The target was a transglycosylase SLT domain-containing protein from Candidatus Levybacteria: MPALVQQADSTGYDEIYKQAGEKYGVPWQILYGLHLTETGQRDGVIYNGQGSGARGPMQFMPGTFIAYAADGDGDGVPNIDNAKDAIYTAANYLAKHGSLNNGLRSYGGNTPGVLSAARTKGFDQ

The starting design was a minibinder of 65 residues: RPPGSLTPEEKDVLRKLYQRLRRRLREAEEQGSLSEAKMAIVRENMATIREMLARAERVARNPPQ

Folding the sequences together gives this model.
Amino acid sequence: MPALVQQADSTGYDEIYKQAGEKYGVPWQILYGLHLTETGQRDGVIYNGQGSGARGPMQFMPGTFIAYAADGDGDGVPNIDNAKDAIYTAANYLAKHGSLNNGLRSYGGNTPGVLSAARTKGFDQ
Amino acid sequence: RPPGSLTPEEKDVLRKLYQRLRRRLREAEEQGSLSEAKMAIVRENMATIREMLARAERVARNPPQ
Repeated sequence: MPALVQQADSTGYDEIYKQAGEKYGVPWQILYGLHLTETGQRDGVIYNGQGSGARGPMQFMPGTFIAYAADGDGDGVPNIDNAKDAIYTAANYLAKHGSLNNGLRSYGGNTPGVLSAARTKGFDQ
Repeated sequence: RPPGSLTPEEKDVLRKLYQRLRRRLREAEEQGSLSEAKMAIVRENMATIREMLARAERVARNPPQ
């Protein structure tokens, strides 16, 4: 279970969360929590098992992704299935909702799980 | 606001993004500067924008009661 490896950076994603969080003014631990709870920190093409149309590492609806699109890897091609682009887009999305709580409510999913995960990385809200 | 509607500002942002992606795709086709997989992603993004704008126009003409 992750408790034995608590605080461990699994693959270097923590640096990506921190960069996106710094750029958009959101706590990086929340981006970790979203990535973990939405897909277990996966990358690539990931379809929602409920058939909702949500897709990719951060489980965006395509219209939502495009509306907040951020180019995390700098190639001019926002990609819903690219973890870095999706993490940056989630940071932008959260930043645009006036408060973190509003952003998380609007994002949906498992907000208590996101907060619990974020707290394992030192989030104190 | 009705589901699927867009403000004039939102439409403008999407149109500008669409034109930027269109230019990026043309550049890639001329110079080979993106893989086929990335060009497909650009086309998908452009299609999503077209669908959003078209839906907004339909909603504006036939608003839900």

The site comprised a helical patch of the target (P62, G63, I66 and A67) and its loop residues R55 and D75 to N79. It offered two hydrophobic side chains, I66 and V77, along with charged groups and accessible backbone. The starting binder engaged it mainly through its second helix. All structures and outcomes described here were computed rather than measured, with binding judged from the modelled interfaces.

The first variant combined L17N, Q31T and R50A. In the binder's first helix, L17 had grazed target I66, while Q31 and R50 had no lasting contact. Predicted affinity increased over the start, and this variant became the reference, the design on which further mutations were made. N17 hydrogen-bonded to the backbone of target I66, binder L14 settled against target A67, and binder T48 left I66. Replacing a marginal contact with a directional bond plausibly helped, although the three mutations were not separated.

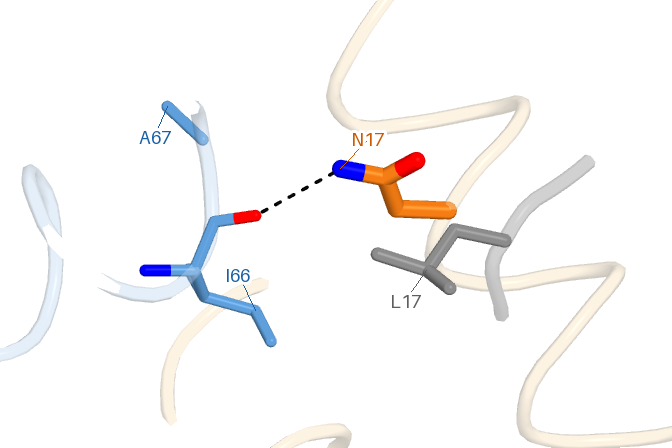
L17N beside target I66 and A67, with the old side chain gray, the new one orange and target residues blue. In every panel, a dashed line is a polar contact in that particular model; a bond that most other predictions lack is treated as absent in the text.

K38R altered a second-helix lysine that formed a salt bridge with target D75. The predicted outcome was a large loss against the reference. The arginine paired with both D73 and D75 of the target, so the contacts did not explain the result; an added charge pair was no guarantee of improvement.

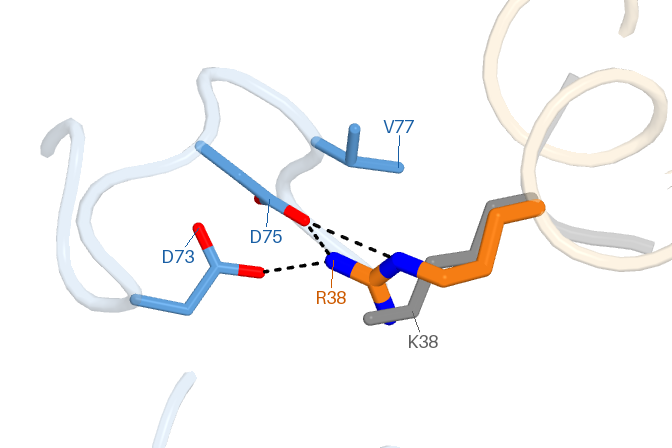
K38R with target D73, D75 and V77.

L14I changed the first-helix leucine resting on target A67. The variant was predicted to lose much affinity. I14 still met A67, but the binder shifted and its E10 hydrogen-bonded to target Y68. Isoleucine branches nearer the backbone than leucine, which may have changed how the helix sat.

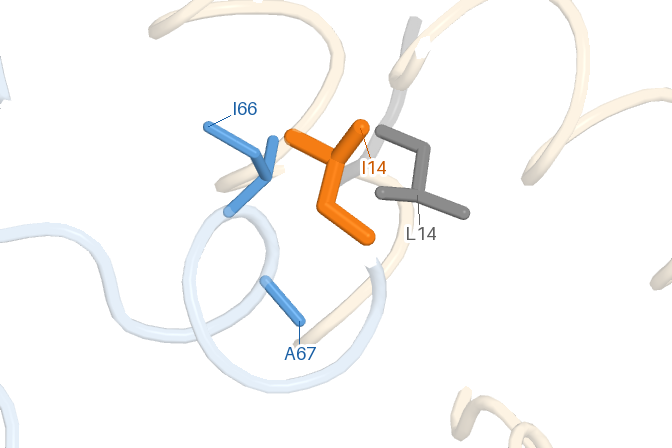
L14I with target I66 and A67.

V42I enlarged a second-helix side chain lying against target V77. In the model, this binder tracked the reference closely, and the mutation was not kept. I42 made the same contact, suggesting room for one more carbon.

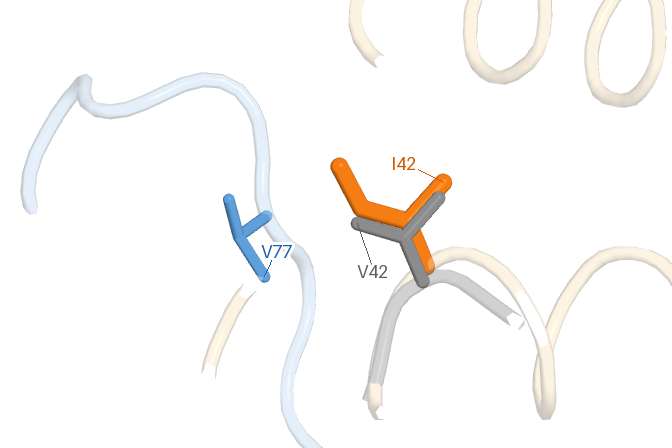
V42I with target V77.

R24Y, L34M and I49S came together. Binder R24, in the first helix, had bonded to the backbone of target D75 and touched G76; L34, in the binder's loop, had met target V77; and I49, in the second helix, had covered target I66. The predicted grip loosened greatly. No reliable placement emerged, perhaps because a hydrogen-bonding arginine and a hydrophobic contact were given up at once.

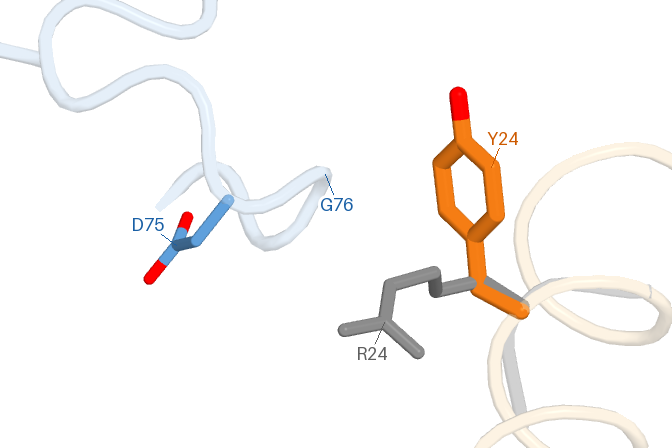
R24Y superimposed on the reference pose, with target D75 and G76.

L14P, L34F and M52Q replaced residues touching target A67, V77 and G63, respectively. The set appeared highly detrimental to predicted binding. Those contacts persisted in a shifted pose, and binder L21 and K38 gained packing against target P78 and D75, but binder R24 lost its backbone bond. Proline may have distorted the first helix.

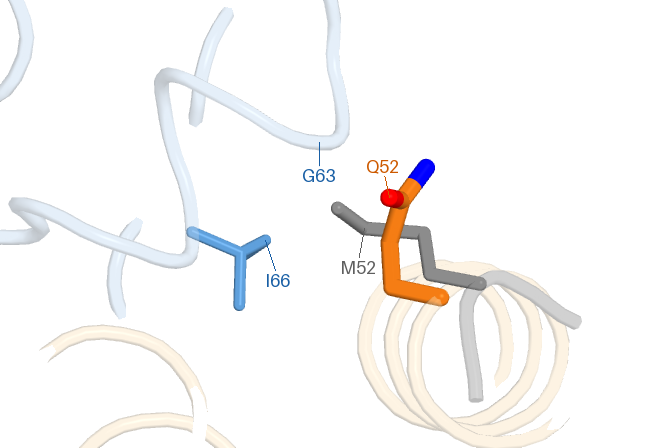
M52Q with target G63 and I66.

L34I, I49W and M52F altered the binder's contacts with target V77, I66 and G63. Computed affinity fell far below that of the reference. The binder could not be placed with confidence, and two aromatic rings may have been too bulky against the target's helix.

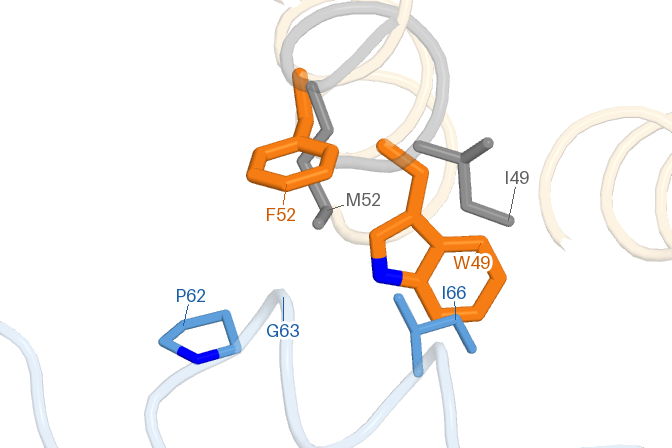
I49W and M52F superimposed on the reference pose, with target P62, G63 and I66.

I41V, E44V and I49L all lay in the second helix, where I41 had touched target V77 and N79, E44 had paired with target R55, and I49 had met target I66. The modelled result was a heavy loss. The binding geometry became uncertain. Valine could not replace the salt bridge, and the altered hydrophobic shapes may have added to the cost.

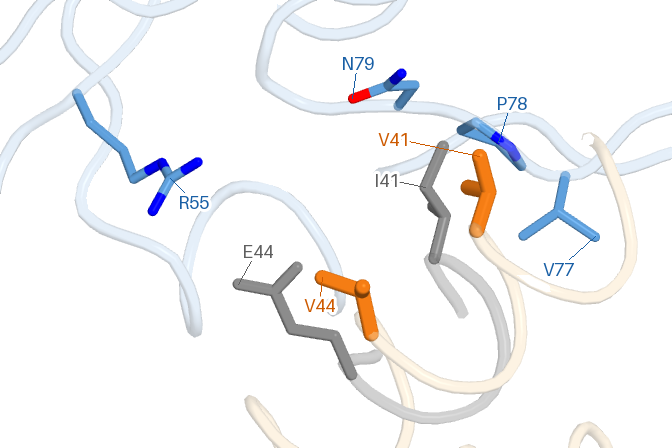
I41V and E44V with target R55, V77, P78 and N79.

In the variant V13A, L21M and V42F, the first two sites had been peripheral, V13 brushing target A67 and L21 brushing target I66, G76 and P78, whereas V42 had rested on target V77. The variant was expected to lose affinity. F42 stayed on V77, but the binder moved: its M21, P2, E10 and L14 reached target A70, Y93, Y68 and I66, respectively, and its N17 lost the backbone bond. The new contacts apparently did not compensate for the displacement.

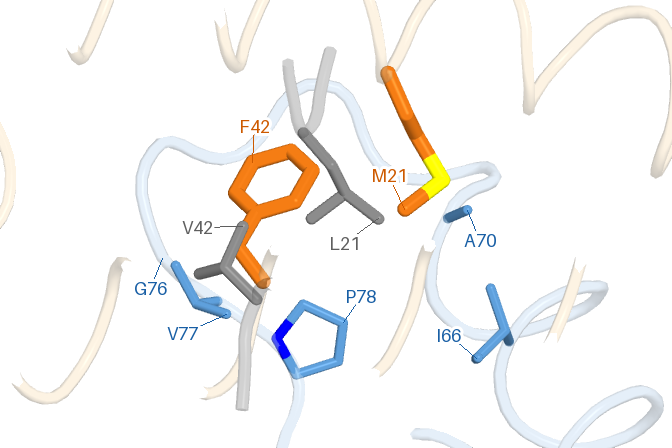
L21M and V42F with target I66, A70, G76, V77 and P78.

L34Y, N45M and I49L followed. Binder L34 had touched target V77, while N45 and I49 had shared target I66, with N45 also bonding to the backbone of target P78. With these mutations, the binder was predicted to underperform the reference by a wide margin. No dependable pose was found. Methionine lacks asparagine's hydrogen-bonding amide, a possible part of the cause.

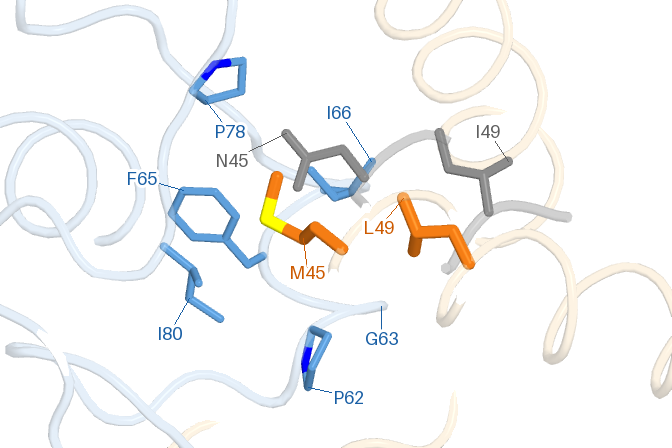
N45M and I49L with target residues including I66 and P78.

R61K exchanged basic residues late in the second helix, at a position without sustained target contact. The modelled grip neither tightened nor loosened appreciably, and the reference stood. The lysine was likewise unengaged, consistent with a conservative change outside the interface.

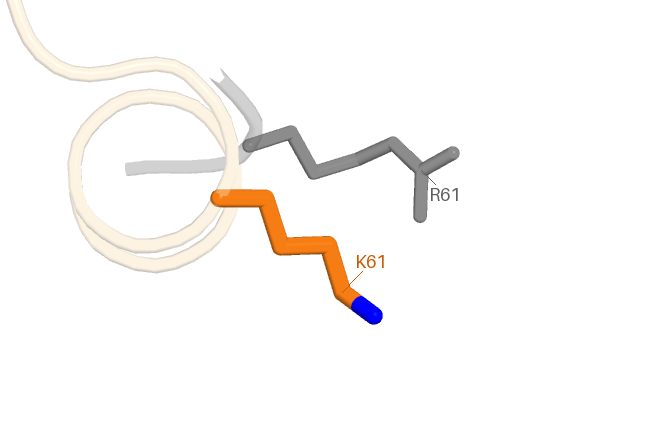
R61K, with no target residue near enough to draw.

L14F, I49Y and M52Y put rings on the positions facing target A67, I66 and G63. They appeared severely detrimental to computed binding. The model gave no trustworthy arrangement, again suggesting crowding at the helical patch.

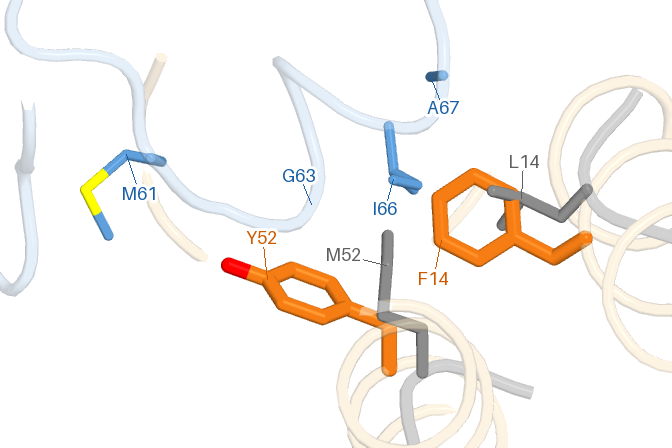
L14F and M52Y with target M61, G63, I66 and A67.

L21T, R24Q and I49L changed the lightly engaged L21, the arginine bonded to the backbone of target D75, and the isoleucine on target I66. Predicted affinity decreased sharply. Binder L49 and T48 both lay against I66, but T21 lost contact, Q24 only skimmed the target loop, and N17 lost its hydrogen bond. Packing on I66 seemingly could not make up for the missing backbone bonds.

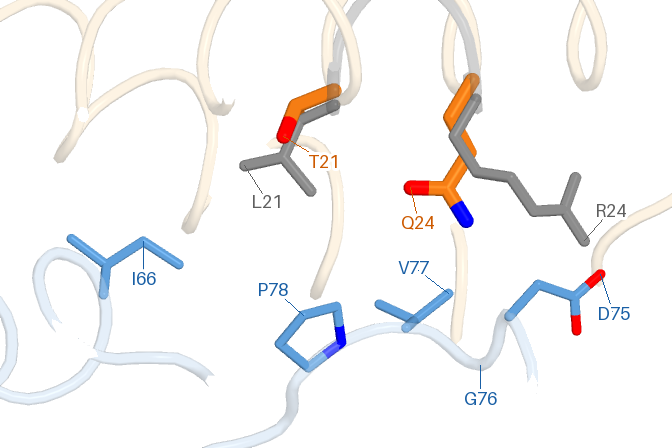
R24Q and L21T with target I66 and D75 to P78.

V13S, I41L and V42A altered a glancing contact with target A67 and two neighbours on target V77, with I41 also touching target N79. Against the reference, the computed outcome was a loss. These contacts survived, but the pose moved, bringing binder E10 and L14 onto target Y68 and I66 and parting binder E44 from target R55. Reshaped packing around V77 may have pulled that salt bridge apart.

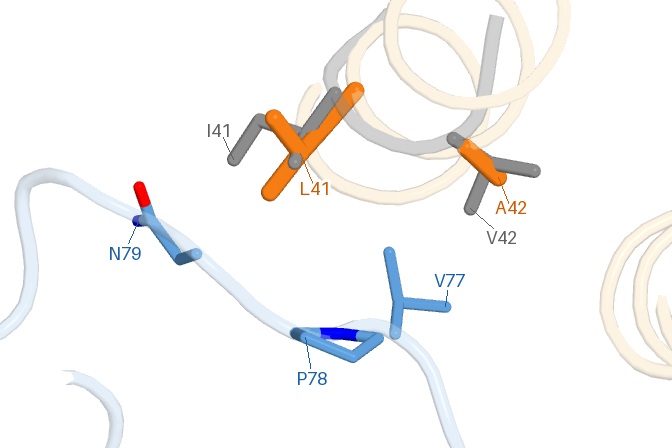
I41L and V42A with target V77, P78 and N79.

R1Q, V42I and M46L joined a mutation facing target V77 to two at positions with no persistent target contact. The variant was predicted to gain affinity and became the reference. I42 remained on V77, while Q1 and L46 stayed unengaged. Since V42I alone had made little difference, the gain presumably involved the other mutations or the combination, but the contacts did not reveal how.

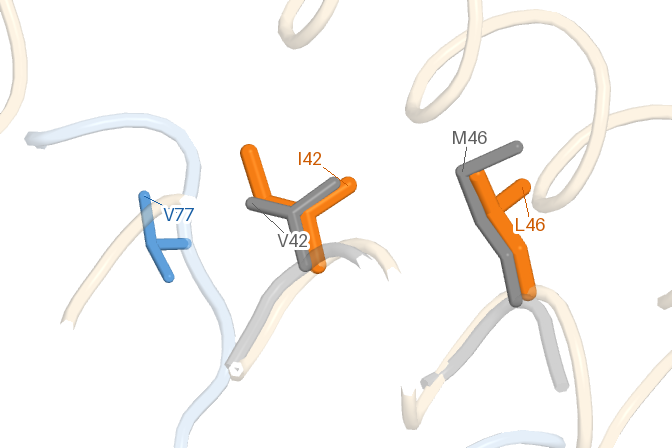
V42I and M46L with target V77.

K38Y, I42W and I49F were made on this new reference, in which K38 paired with target D75, both K38 and I42 touched target V77, and I49 met target I66. The binder was expected to fall far short of the reference. Its position was unresolved, plausibly because a charge pair was removed while bulk was added over both hydrophobic residues.

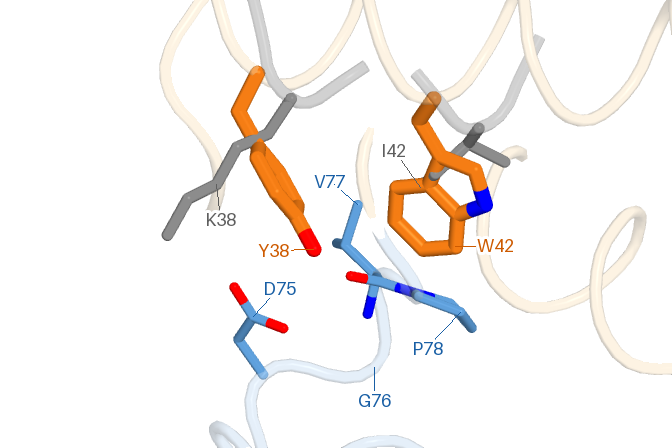
K38Y and I42W superimposed on the reference pose, with target D75 to P78.

L21I, K38R and E44K changed the marginal contact at L21 and the binder's salt bridges to target D75 and R55. The predicted grip slackened markedly. No convincing complex formed in the model. K38R had already been costly alone, and E44K probably added repulsion by offering R55 a like charge.

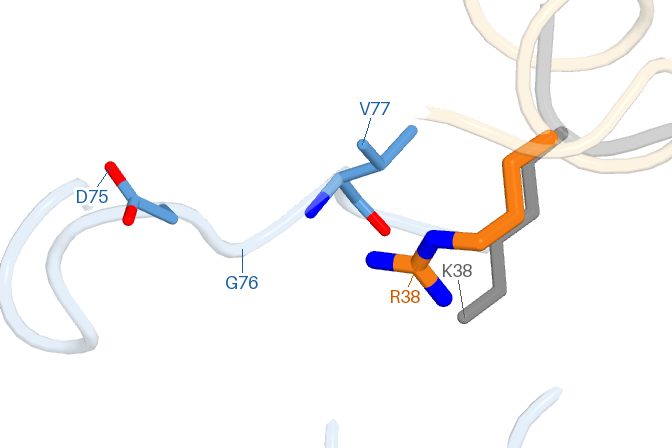
K38R with target D75, G76 and V77.

L53F replaced a second-helix leucine that had no stable contact with the target. It appeared beneficial to predicted binding and was carried into the reference. F53 made no stable contact either. Better packing within the binder was a possible reason, but the interface offered no explanation.

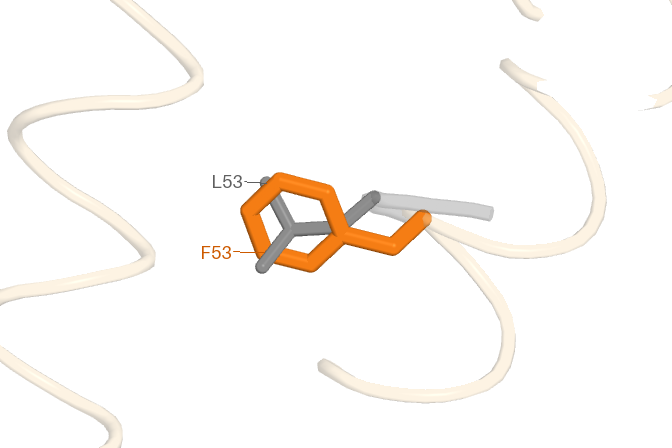
L53F, with no target residue near enough to draw.

N17R, M52K and R61K altered the asparagine bonded to the backbone of target I66, the methionine on target G63 and an unengaged arginine. Modelled affinity decreased relative to the reference. R17 bonded to the backbone of target I66, A67 and A69, K52 stayed on G63, and K61 remained free. However, binder R24 lost its hold on target D75 and G76, and binder K38 came off target V77. Gains at the target's helix may have been outweighed by losses at its loop.

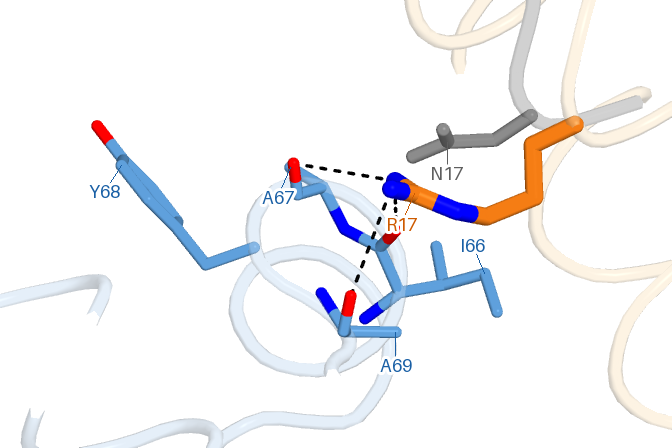
N17R with target I66, A67, Y68 and A69.

The best design carried R1Q, L17N, Q31T, V42I, M46L, R50A and L53F, and was predicted to bind far better than the start, with a confidently modelled interface: QPPGSLTPEEKDVLRKNYQRLRRRLREAEETGSLSEAKMAIIRENLATIAEMFARAERVARNPPQ

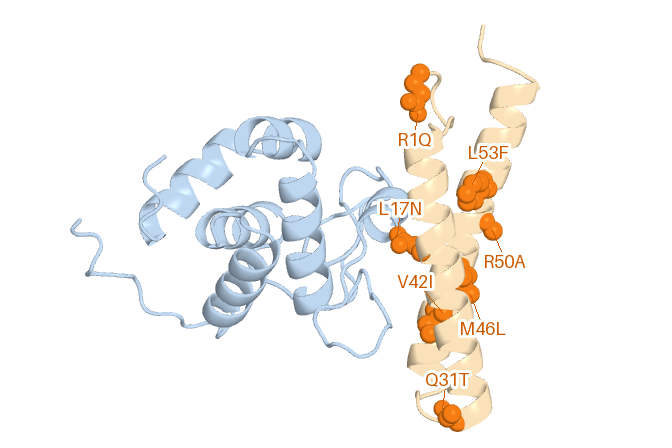
The final complex, with the target pale blue, the binder pale orange and side chains that differ from the start as orange spheres.

The predictions favored a binder that held the target's helix and loop together, using mostly aliphatic side chains of moderate size. Binder L34, I41 and I42 gathered around target V77, binder L21 and I49 covered target I66, and binder L14, T48 and M52 met target A67, P62 and G63. Polar groups complemented this packing. Binder N17, R24 and N45 hydrogen-bonded to the target backbone at I66, D75 and P78, while a lysine at 38 and a glutamate at 44 matched target D75 and R55.

The clearest things to avoid were isoleucine at binder position 14 and arginine at 38, each a large predicted loss alone despite its conservative chemistry. Every variant that replaced I49 or put an aromatic ring at a contact position also fared worse, though always with other mutations present. Overall, the predictions favored preserving the pose and its backbone hydrogen bonds over collecting extra contacts, and they left room for gains outside the interface, as with phenylalanine at 53.